The target is a DUF3168 domain-containing protein from Sphingobium, possibly a single domain of it: MSGVIPLRETILSALRDDAALMALVNVVADGGAAKVTAPAVLLGQCIGTEWGAKGLRGLSVRVPLTLIDRAERPERLSAMAACIEAVMDGLPELAGDWRIGTVLLNGTRTVRGGDGQWTMLADYLVRLSRLL

The starting design is a 63-residue minibinder: MTRVRRYRIDGRDYEVEDDLTERAARDPEYLEEMAQQMLASSPDPAVALATLAAAFGPPEEEQ

Predicted complex (target, then binder):
């Protein structure tokens, strides 16, 4: 079983269970869902790349989180990002055999439009492993 | 590494701020994938166009 599915479910659940984040946003959703209303967080397509060593299978999963806000100032967007960082740093164990090894923020891109719309992509990398 | 670029798309101004490693900032496939993810999840397609312009467009930002 691929580790991507339990990782996605765990991330969505952890974000939706975070009281500080949910006080800031209308929704945390799967990025393939219907139209959402800002402020919002969308989990995009997670892409897993296998790696391995003797006795161990590994999976490096890119986890794109898109933050959307409509505000004149960046403070709410920044607060949303900080909540996400705390959640990602404290993810619980996944269901099944895959274990989270590392969680790393690869980088961010933030786009601001002239009408106060903010879109931020936070690109996380999660390394998973399981014993063979 | 923080980099800010400004673009005008369809009569609207956009500001793109990246905070990326130097390796990621120089990888056009990584930047294109970033833009594709933003296009897929953004309510405004011009946001993804701004990220593509930041990856492949004119050099140097205004600060």
């Amino acid at each position: 079983m691929s580790g991507v599915i339990p990782l996605r479910e765990t991330i969505l659940s952890a974000l939706r269970d975070d009281a500080a984040l949910m006080a800031l946003v209308n929704v945390v959703a799967d990025g393939g869902a219907a139209k959402v209303t800002a402020p919002a967080v969308l989990l995009g397509q997670c892409i897993g790349t296998e790696w391995g060593a003797k006795g161990l299978r590994g999976l490096s999963v890119r986890v794109p989180l898109t933050l959307i806000d409509r505000a004149e100032r960046p403070e709410r967007l920044s607060a949303m990002a900080a909540c996400i960082e705390a959640v990602m740093d404290g993810l619980p164990e996944l269901a099944g055999d895959w274990r989270i090894g590392t969680v790393l923020l690869n980088g961010t891109r933030t786009v601001r439009g002239g009408d106060g719309q903010w879109t931020m992509l936070a690109d996380y990398l999660v390394r998973l492993s399981r014993l063979l | 590494m923080t980099r800010v670029r400004r673009y005008r798309i369809d009569g609207r101004d956009y500001e793109v701020e990246d905070d990326l490693t130097e390796r990621a900032a120089r990888d056009p496939e990584y930047l294109e994938e970033m833009a594709q993810q933003m296009l897929a999840s953004s309510p405004d397609p011009a946001v993804a166009l701004a990220t593509l312009a930041a990856a492949f467009g004119p050099p140097e930002e205004e600060q």

The site is mainly a surface of β-strands. The binder's second strand, from D13 to D19, pairs through backbone hydrogen bonds with target residues T108, T110, R112 and G114. Its second and third helices cover nearby target side chains, including R62, R109, V111, T119, L121 and D123.

Every structure and every effect on binding described here comes from computation, with no experiment behind it. Mutations are always in the binder, and each mutant is compared with the template, the best design so far.

## Mutant 1: positions 31 and 51

We change L to I at position 31 and T to S at position 51. L31, in helix 2, grazes target R109. T51, in helix 3, packs against that arginine and hydrogen-bonds to it through the backbone.

Relative to the template, this mutant is predicted to bind far worse, and no reliable pose emerges. The β-branched isoleucine may fit helix 2 poorly, but the two mutations cannot be separated here.

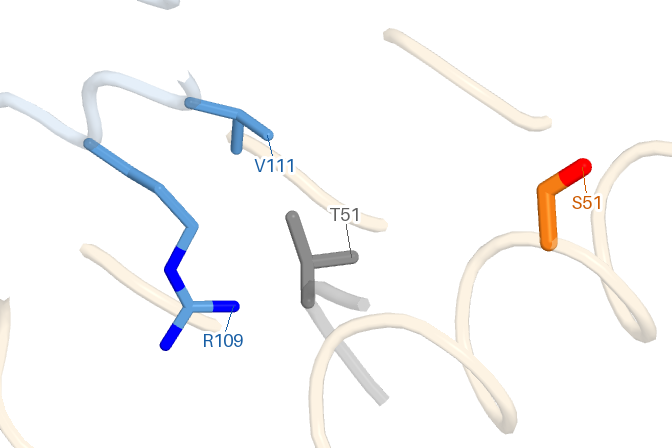
T to S at position 51, overlaid on the template's pose near target R109 and V111, with the old side chain gray, the new one orange and target residues blue. These views use one predicted model apiece and draw its polar contacts as dashes; the description keeps to bonds found in a majority of the models.

## Mutant 2: positions 18, 19 and 20

In strand 2, we change D to V at positions 18 and 19, and L to S at position 20. D18 forms a salt bridge with target R109, D19 pairs with the backbone of target T108, and L20 rests on target G107.

Predicted affinity is sharply reduced, and the binder cannot be placed with confidence. Valine cannot supply a salt bridge, and serine offers little packing surface, so both losses may contribute.

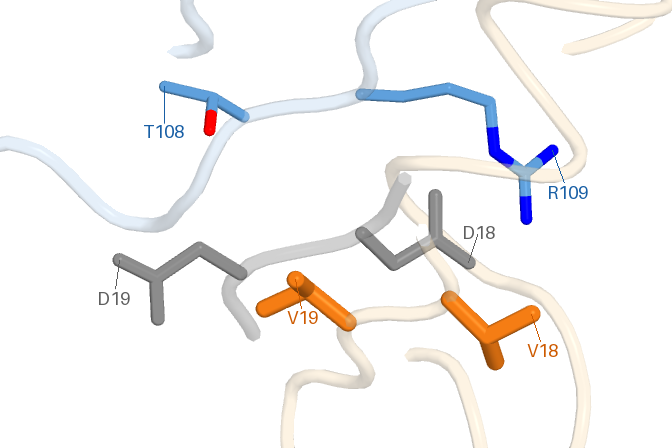
D to V at positions 18 and 19, overlaid on the template's pose beside target T108 and R109.

## Mutant 3: positions 17, 31, 43 and 47

The mutations are E to L at position 17, L to F at 31, P to T at 43 and V to I at 47. E17 pairs with the backbone of target T110, and L31 lightly touches target R109. The loop residue P43 packs on target I68, and V47 on target V111 and T119.

With these in place, the binder is predicted to underperform the template. Its pose is uncertain. Extra bulk or a loosened loop could be responsible, but no single cause stands out.

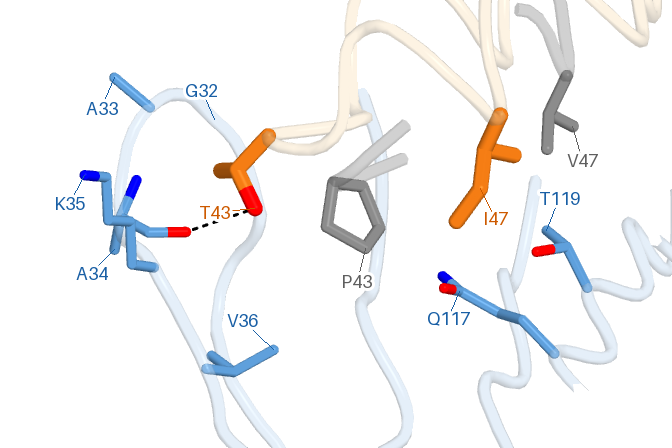
V to I at position 47 and P to T at 43, with target G32 to V36, Q117 and T119.

## Mutant 4: positions 17 and 30

We change E to D at position 17 and Y to S at position 30. E17 bonds to the backbone of target T110. Y30, in helix 2, packs on target R62 and D123 and hydrogen-bonds to the latter.

Predicted affinity is severely compromised, with no dependable pose. Aspartate is a poor strand former, and serine has neither the ring nor the reach of tyrosine. Either could explain the loss.

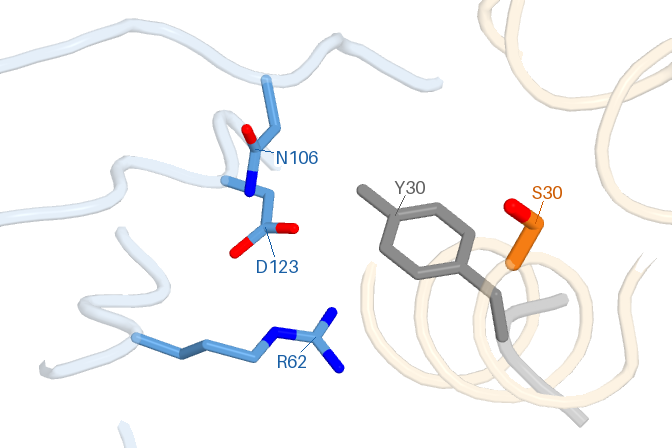
Y to S at position 30, overlaid on the template's pose near target R62, N106 and D123.

## Mutant 5: positions 15, 17 and 54

We change E to Y at position 15, E to D at 17 and A to I at 54. The glutamates pair with the backbone of target R112 and T110, respectively. A54, in helix 3, just reaches target R109.

If these mutations are made, binding is expected to be much poorer. The pose is again unresolved. Aspartate at 17 appears in two such mutants, which makes it suspect, although it never appears alone.

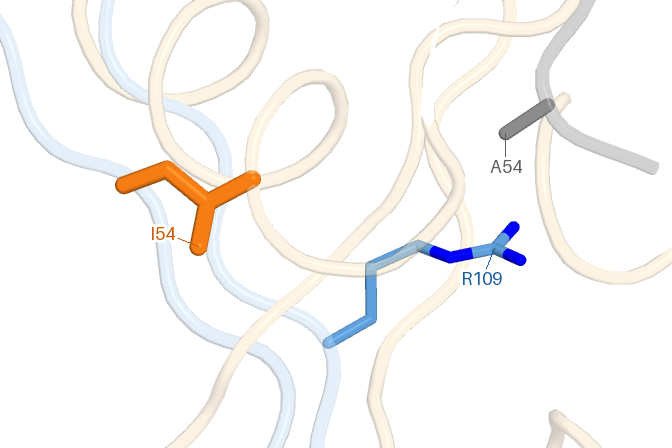
A to I at position 54, overlaid on the template's pose beside target R109.

## Mutant 6: positions 17 and 51

We change E to V at position 17, which pairs with target T110, and T to S at position 51, which packs on and bonds to target R109.

Under these mutations, predicted affinity goes up, and this becomes the template. V17 keeps the backbone pairing, and valine's preference for strands may steady it. S51 keeps its backbone bond to R109 and trades packing for another hydrogen bond. Serine is thus acceptable here, which casts suspicion on isoleucine 31 in mutant 1.

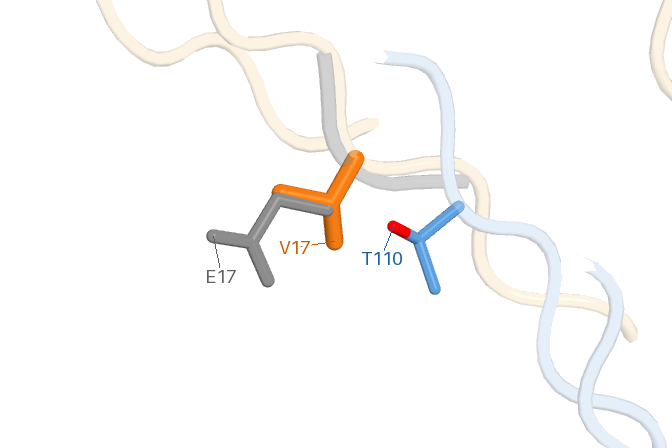
E to V at position 17, beside target T110.

## Mutant 7: positions 48 and 55

In helix 3, we change A to G at position 48 and A to V at position 55. Neither alanine makes lasting contact with the target.

The model suggests that this mutant binds better than the template, and both mutations carry forward. G48 stays out of contact, V55 brushes target R109, and binder Y30 regains packing on target D123. The helices may settle differently, though these small differences explain little.

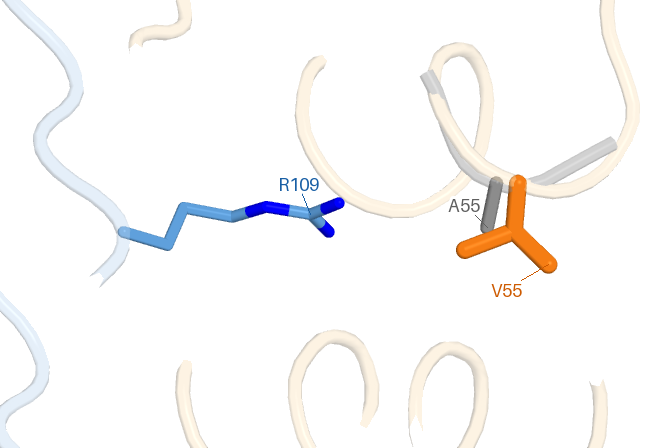
A to V at position 55, near target R109.

## Mutant 8: positions 15, 17, 18 and 19

We change E to Q at position 15, V to Q at 17, D to Y at 18 and D to L at 19. Positions 15, 17 and 19 pair with target R112, T110 and T108, while D18 forms the salt bridge with target R109.

Computed affinity is greatly reduced, and no convincing pose is found. As in mutant 2, both aspartates are gone. Losing the charge partner of R109 is a plausible cause, as is losing valine 17.

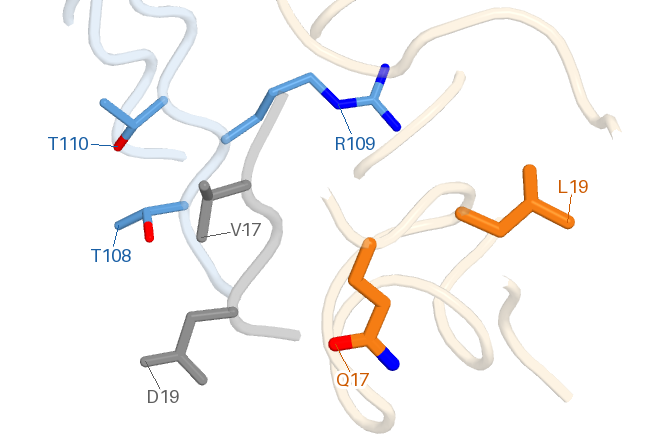
D to L at position 19 and V to Q at 17, overlaid on the template's pose along target T108, R109 and T110.

## Mutant 9: positions 15 and 33

We change E to P at position 15 and E to Q at position 33. E15 pairs with the backbone of target R112. E33, in helix 2, lies against target I47 and R62.

With these mutations, the binder is expected to fall far short of the template. Its placement is unreliable. Proline lacks the amide hydrogen used in strand pairing, and glutamine removes a negative charge beside R62. Both may matter.

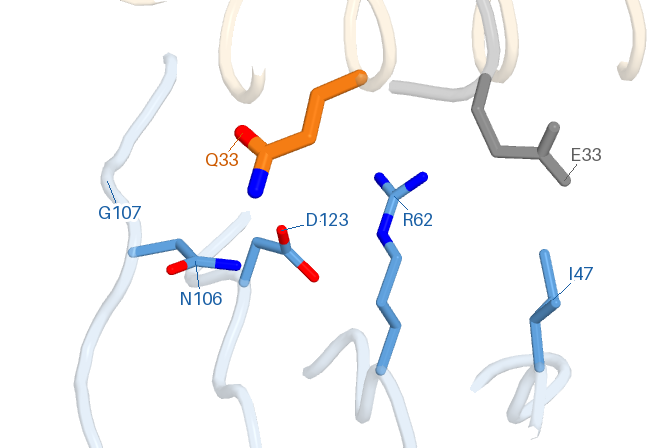
E to Q at position 33, overlaid on the template's pose near target I47, R62 and D123.

## Mutant 10: positions 18, 30 and 44

We change D to P at position 18, Y to F at 30 and D to K at 44. D18 pairs its charge with target R109, Y30 contacts target R62 and D123, and the loop residue D44 skims target Q117.

Modelled affinity is badly compromised, and the pose is not trustworthy. Proline removes the salt bridge and may distort the strand, while phenylalanine lacks the hydroxyl that bonds to D123. Their separate costs are unknown.

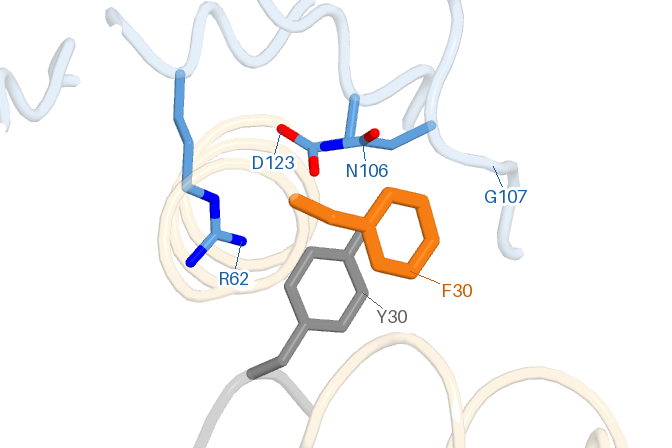
Y to F at position 30, overlaid on the template's pose near target R62 and D123.

## Mutant 11: positions 30, 41, 42 and 44

We change Y to P at position 30, S to P at 41, S to I at 42 and D to L at 44. Y30 hydrogen-bonds to target D123, and S41 to target T66. In the loop, S42 grazes target Q117 and T119, and D44 grazes Q117.

Binding is predicted to be far poorer, with no credible pose. Two prolines probably disturb helix 2, and neither can supply the side-chain hydrogen bond of the residue it replaces.

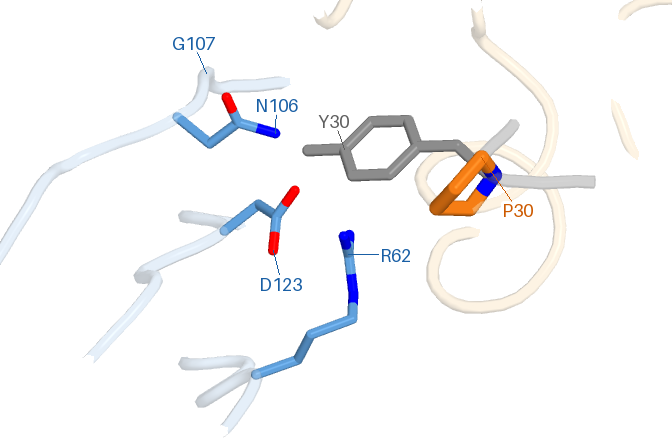
Y to P at position 30, with target R62, N106, G107 and D123.

## Mutant 12: positions 39, 52 and 56

We change L to R at position 39 in helix 2, and L to Y at 52 and F to Y at 56 in helix 3. None of the old residues has a persistent target contact.

Predicted affinity rises, making this the template. The new residues are also out of contact, so the interface offers no explanation. More polar side chains may suit the binder's own surface or fold.

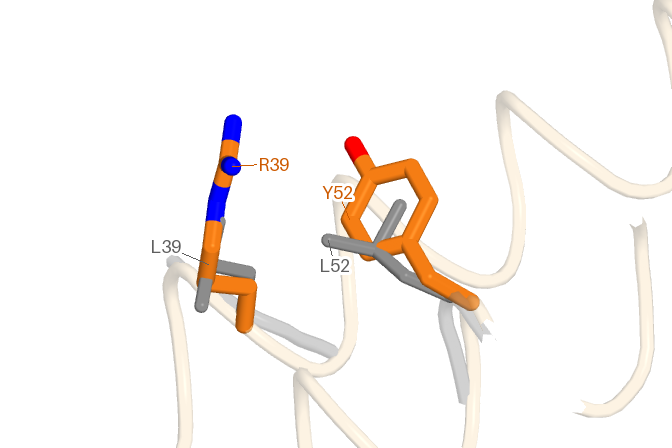
L to R at position 39 and L to Y at 52, with no target residue close enough to draw.

## Mutant 13: positions 20, 38, 48 and 51

We change L to F at position 20, M to Y at 38, G to A at 48 and S to F at 51. L20 rests on target G107, and M38 packs among target R109, V111, T119 and L121. G48 makes no regular contact, and the backbone of S51 bonds to R109.

Relative to the template, this mutant is predicted to bind much worse. No pose is well supported. Three new aromatic rings probably crowd the interface, particularly around R109.

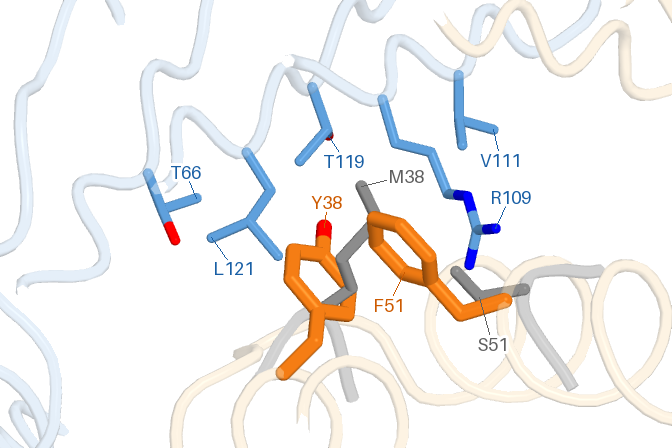
M to Y at position 38 and S to F at 51, with target T66, R109, V111, T119 and L121.

## Mutant 14: positions 15 and 21

We change E to Q at position 15 and T to S at position 21. E15 pairs with target R112, and the loop residue T21 lightly touches target N106.

Predicted affinity is essentially unchanged, and the template stays. Q15 retains the backbone bond, while S21 loses its marginal contact. The charge at 15 seems dispensable, suggesting that mutant 8 suffered from its other mutations.

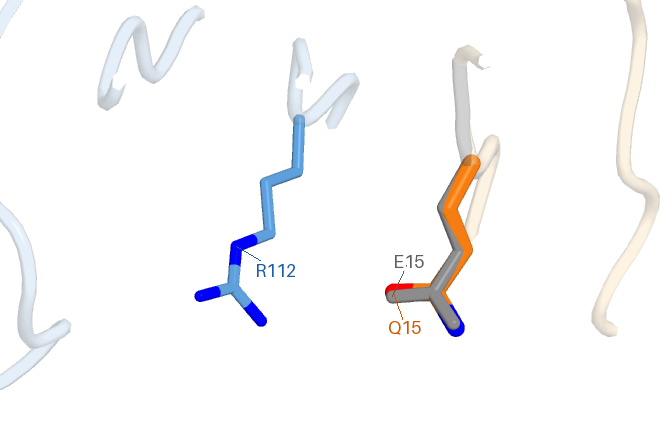
E to Q at position 15, beside target R112.

## Mutant 15: positions 4, 7, 10 and 54

We change V to T at position 4, Y to F at 7, D to G at 10 and A to M at 54. The first three, in strand 1 and the following loop, have no sustained target contact. A54 only grazes target R109.

The resulting binder is predicted to outperform the template and replaces it. Of the new residues, only M54 contacts the target, packing on R109. Flexible methionine may suit the arginine's long side chain, though the other three could help through the fold.

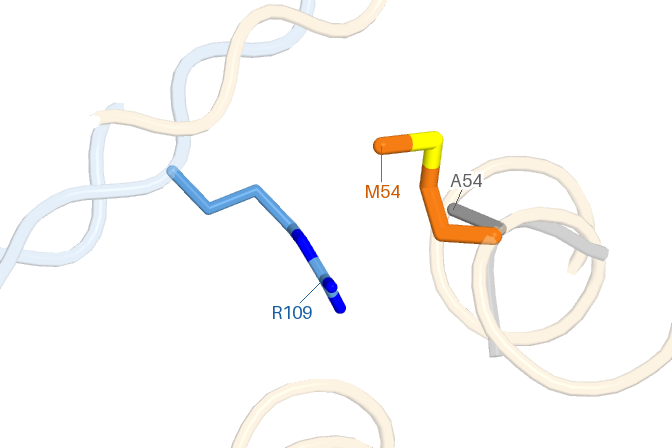
A to M at position 54, beside target R109.

## Mutant 16: positions 33 and 35

In helix 2, we change E to Q at position 33 and A to E at position 35. E33 now forms a salt bridge with target R62, and A35 lies at the edge of contact with target R109.

Predicted affinity is heavily compromised. Q33 packs on and hydrogen-bonds to R62, but the salt bridge is gone. E35 still only brushes R109, and binder S51 loses its backbone bond to that arginine. The lost charge pair and a disturbance around R109 are both plausible causes.

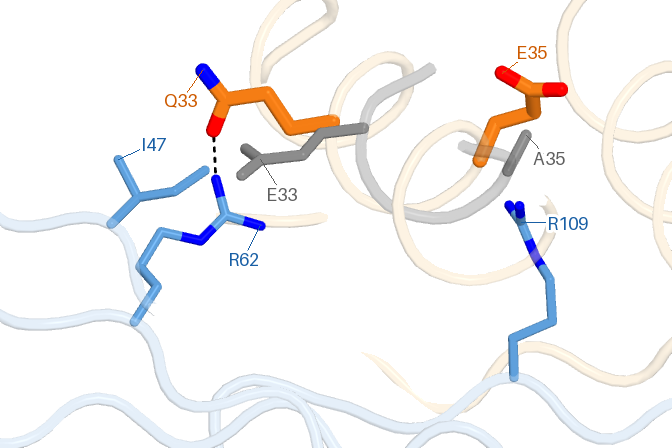
E to Q at position 33 and A to E at 35, with target I47, R62 and R109.

## What the target asks of a binder

The best design is mutant 15, which accumulates the mutations of mutants 6, 7, 12 and 15. It has a confidently modelled interface and is predicted to bind far better than the starting design.

Its sequence is: MTRTRRFRIGGRDYEVVDDLTERAARDPEYLEEMAQQMRASSPDPAVGLASYAMVYGPPEEEQ

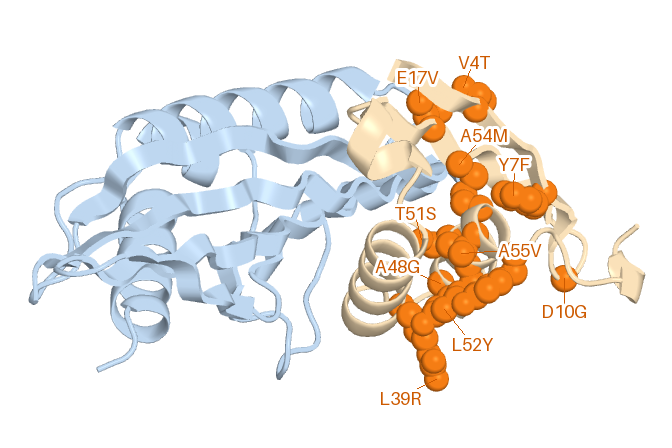
The final complex, with the target pale blue, the binder pale orange and side chains that differ from the start as orange spheres.

The predictions favor an unbroken binder strand whose positions 13, 15, 17 and 19 pair with target G114, R112, T110 and T108. Valine suits position 17, and either glutamate or glutamine serves at 15.

They also favor enclosing target R109 with an aspartate at 18, a small serine at 51 and flexible methionines at 34, 38 and 54. Binder M38 and V47 cover target V111 and T119, while M34, Q37 and M38 cover target L121. Polar partners complete the interface: binder Y30 with target D123, E33 with R62, S41 with T66, and R12 with D115.

The predictions argue against prolines in the pairing strand or helix 2, aspartate at 17, aromatic bulk at 38 and 51, and replacing D18, Y30 or E33. Because every mutant combines mutations, these preferences remain inferences about individual positions.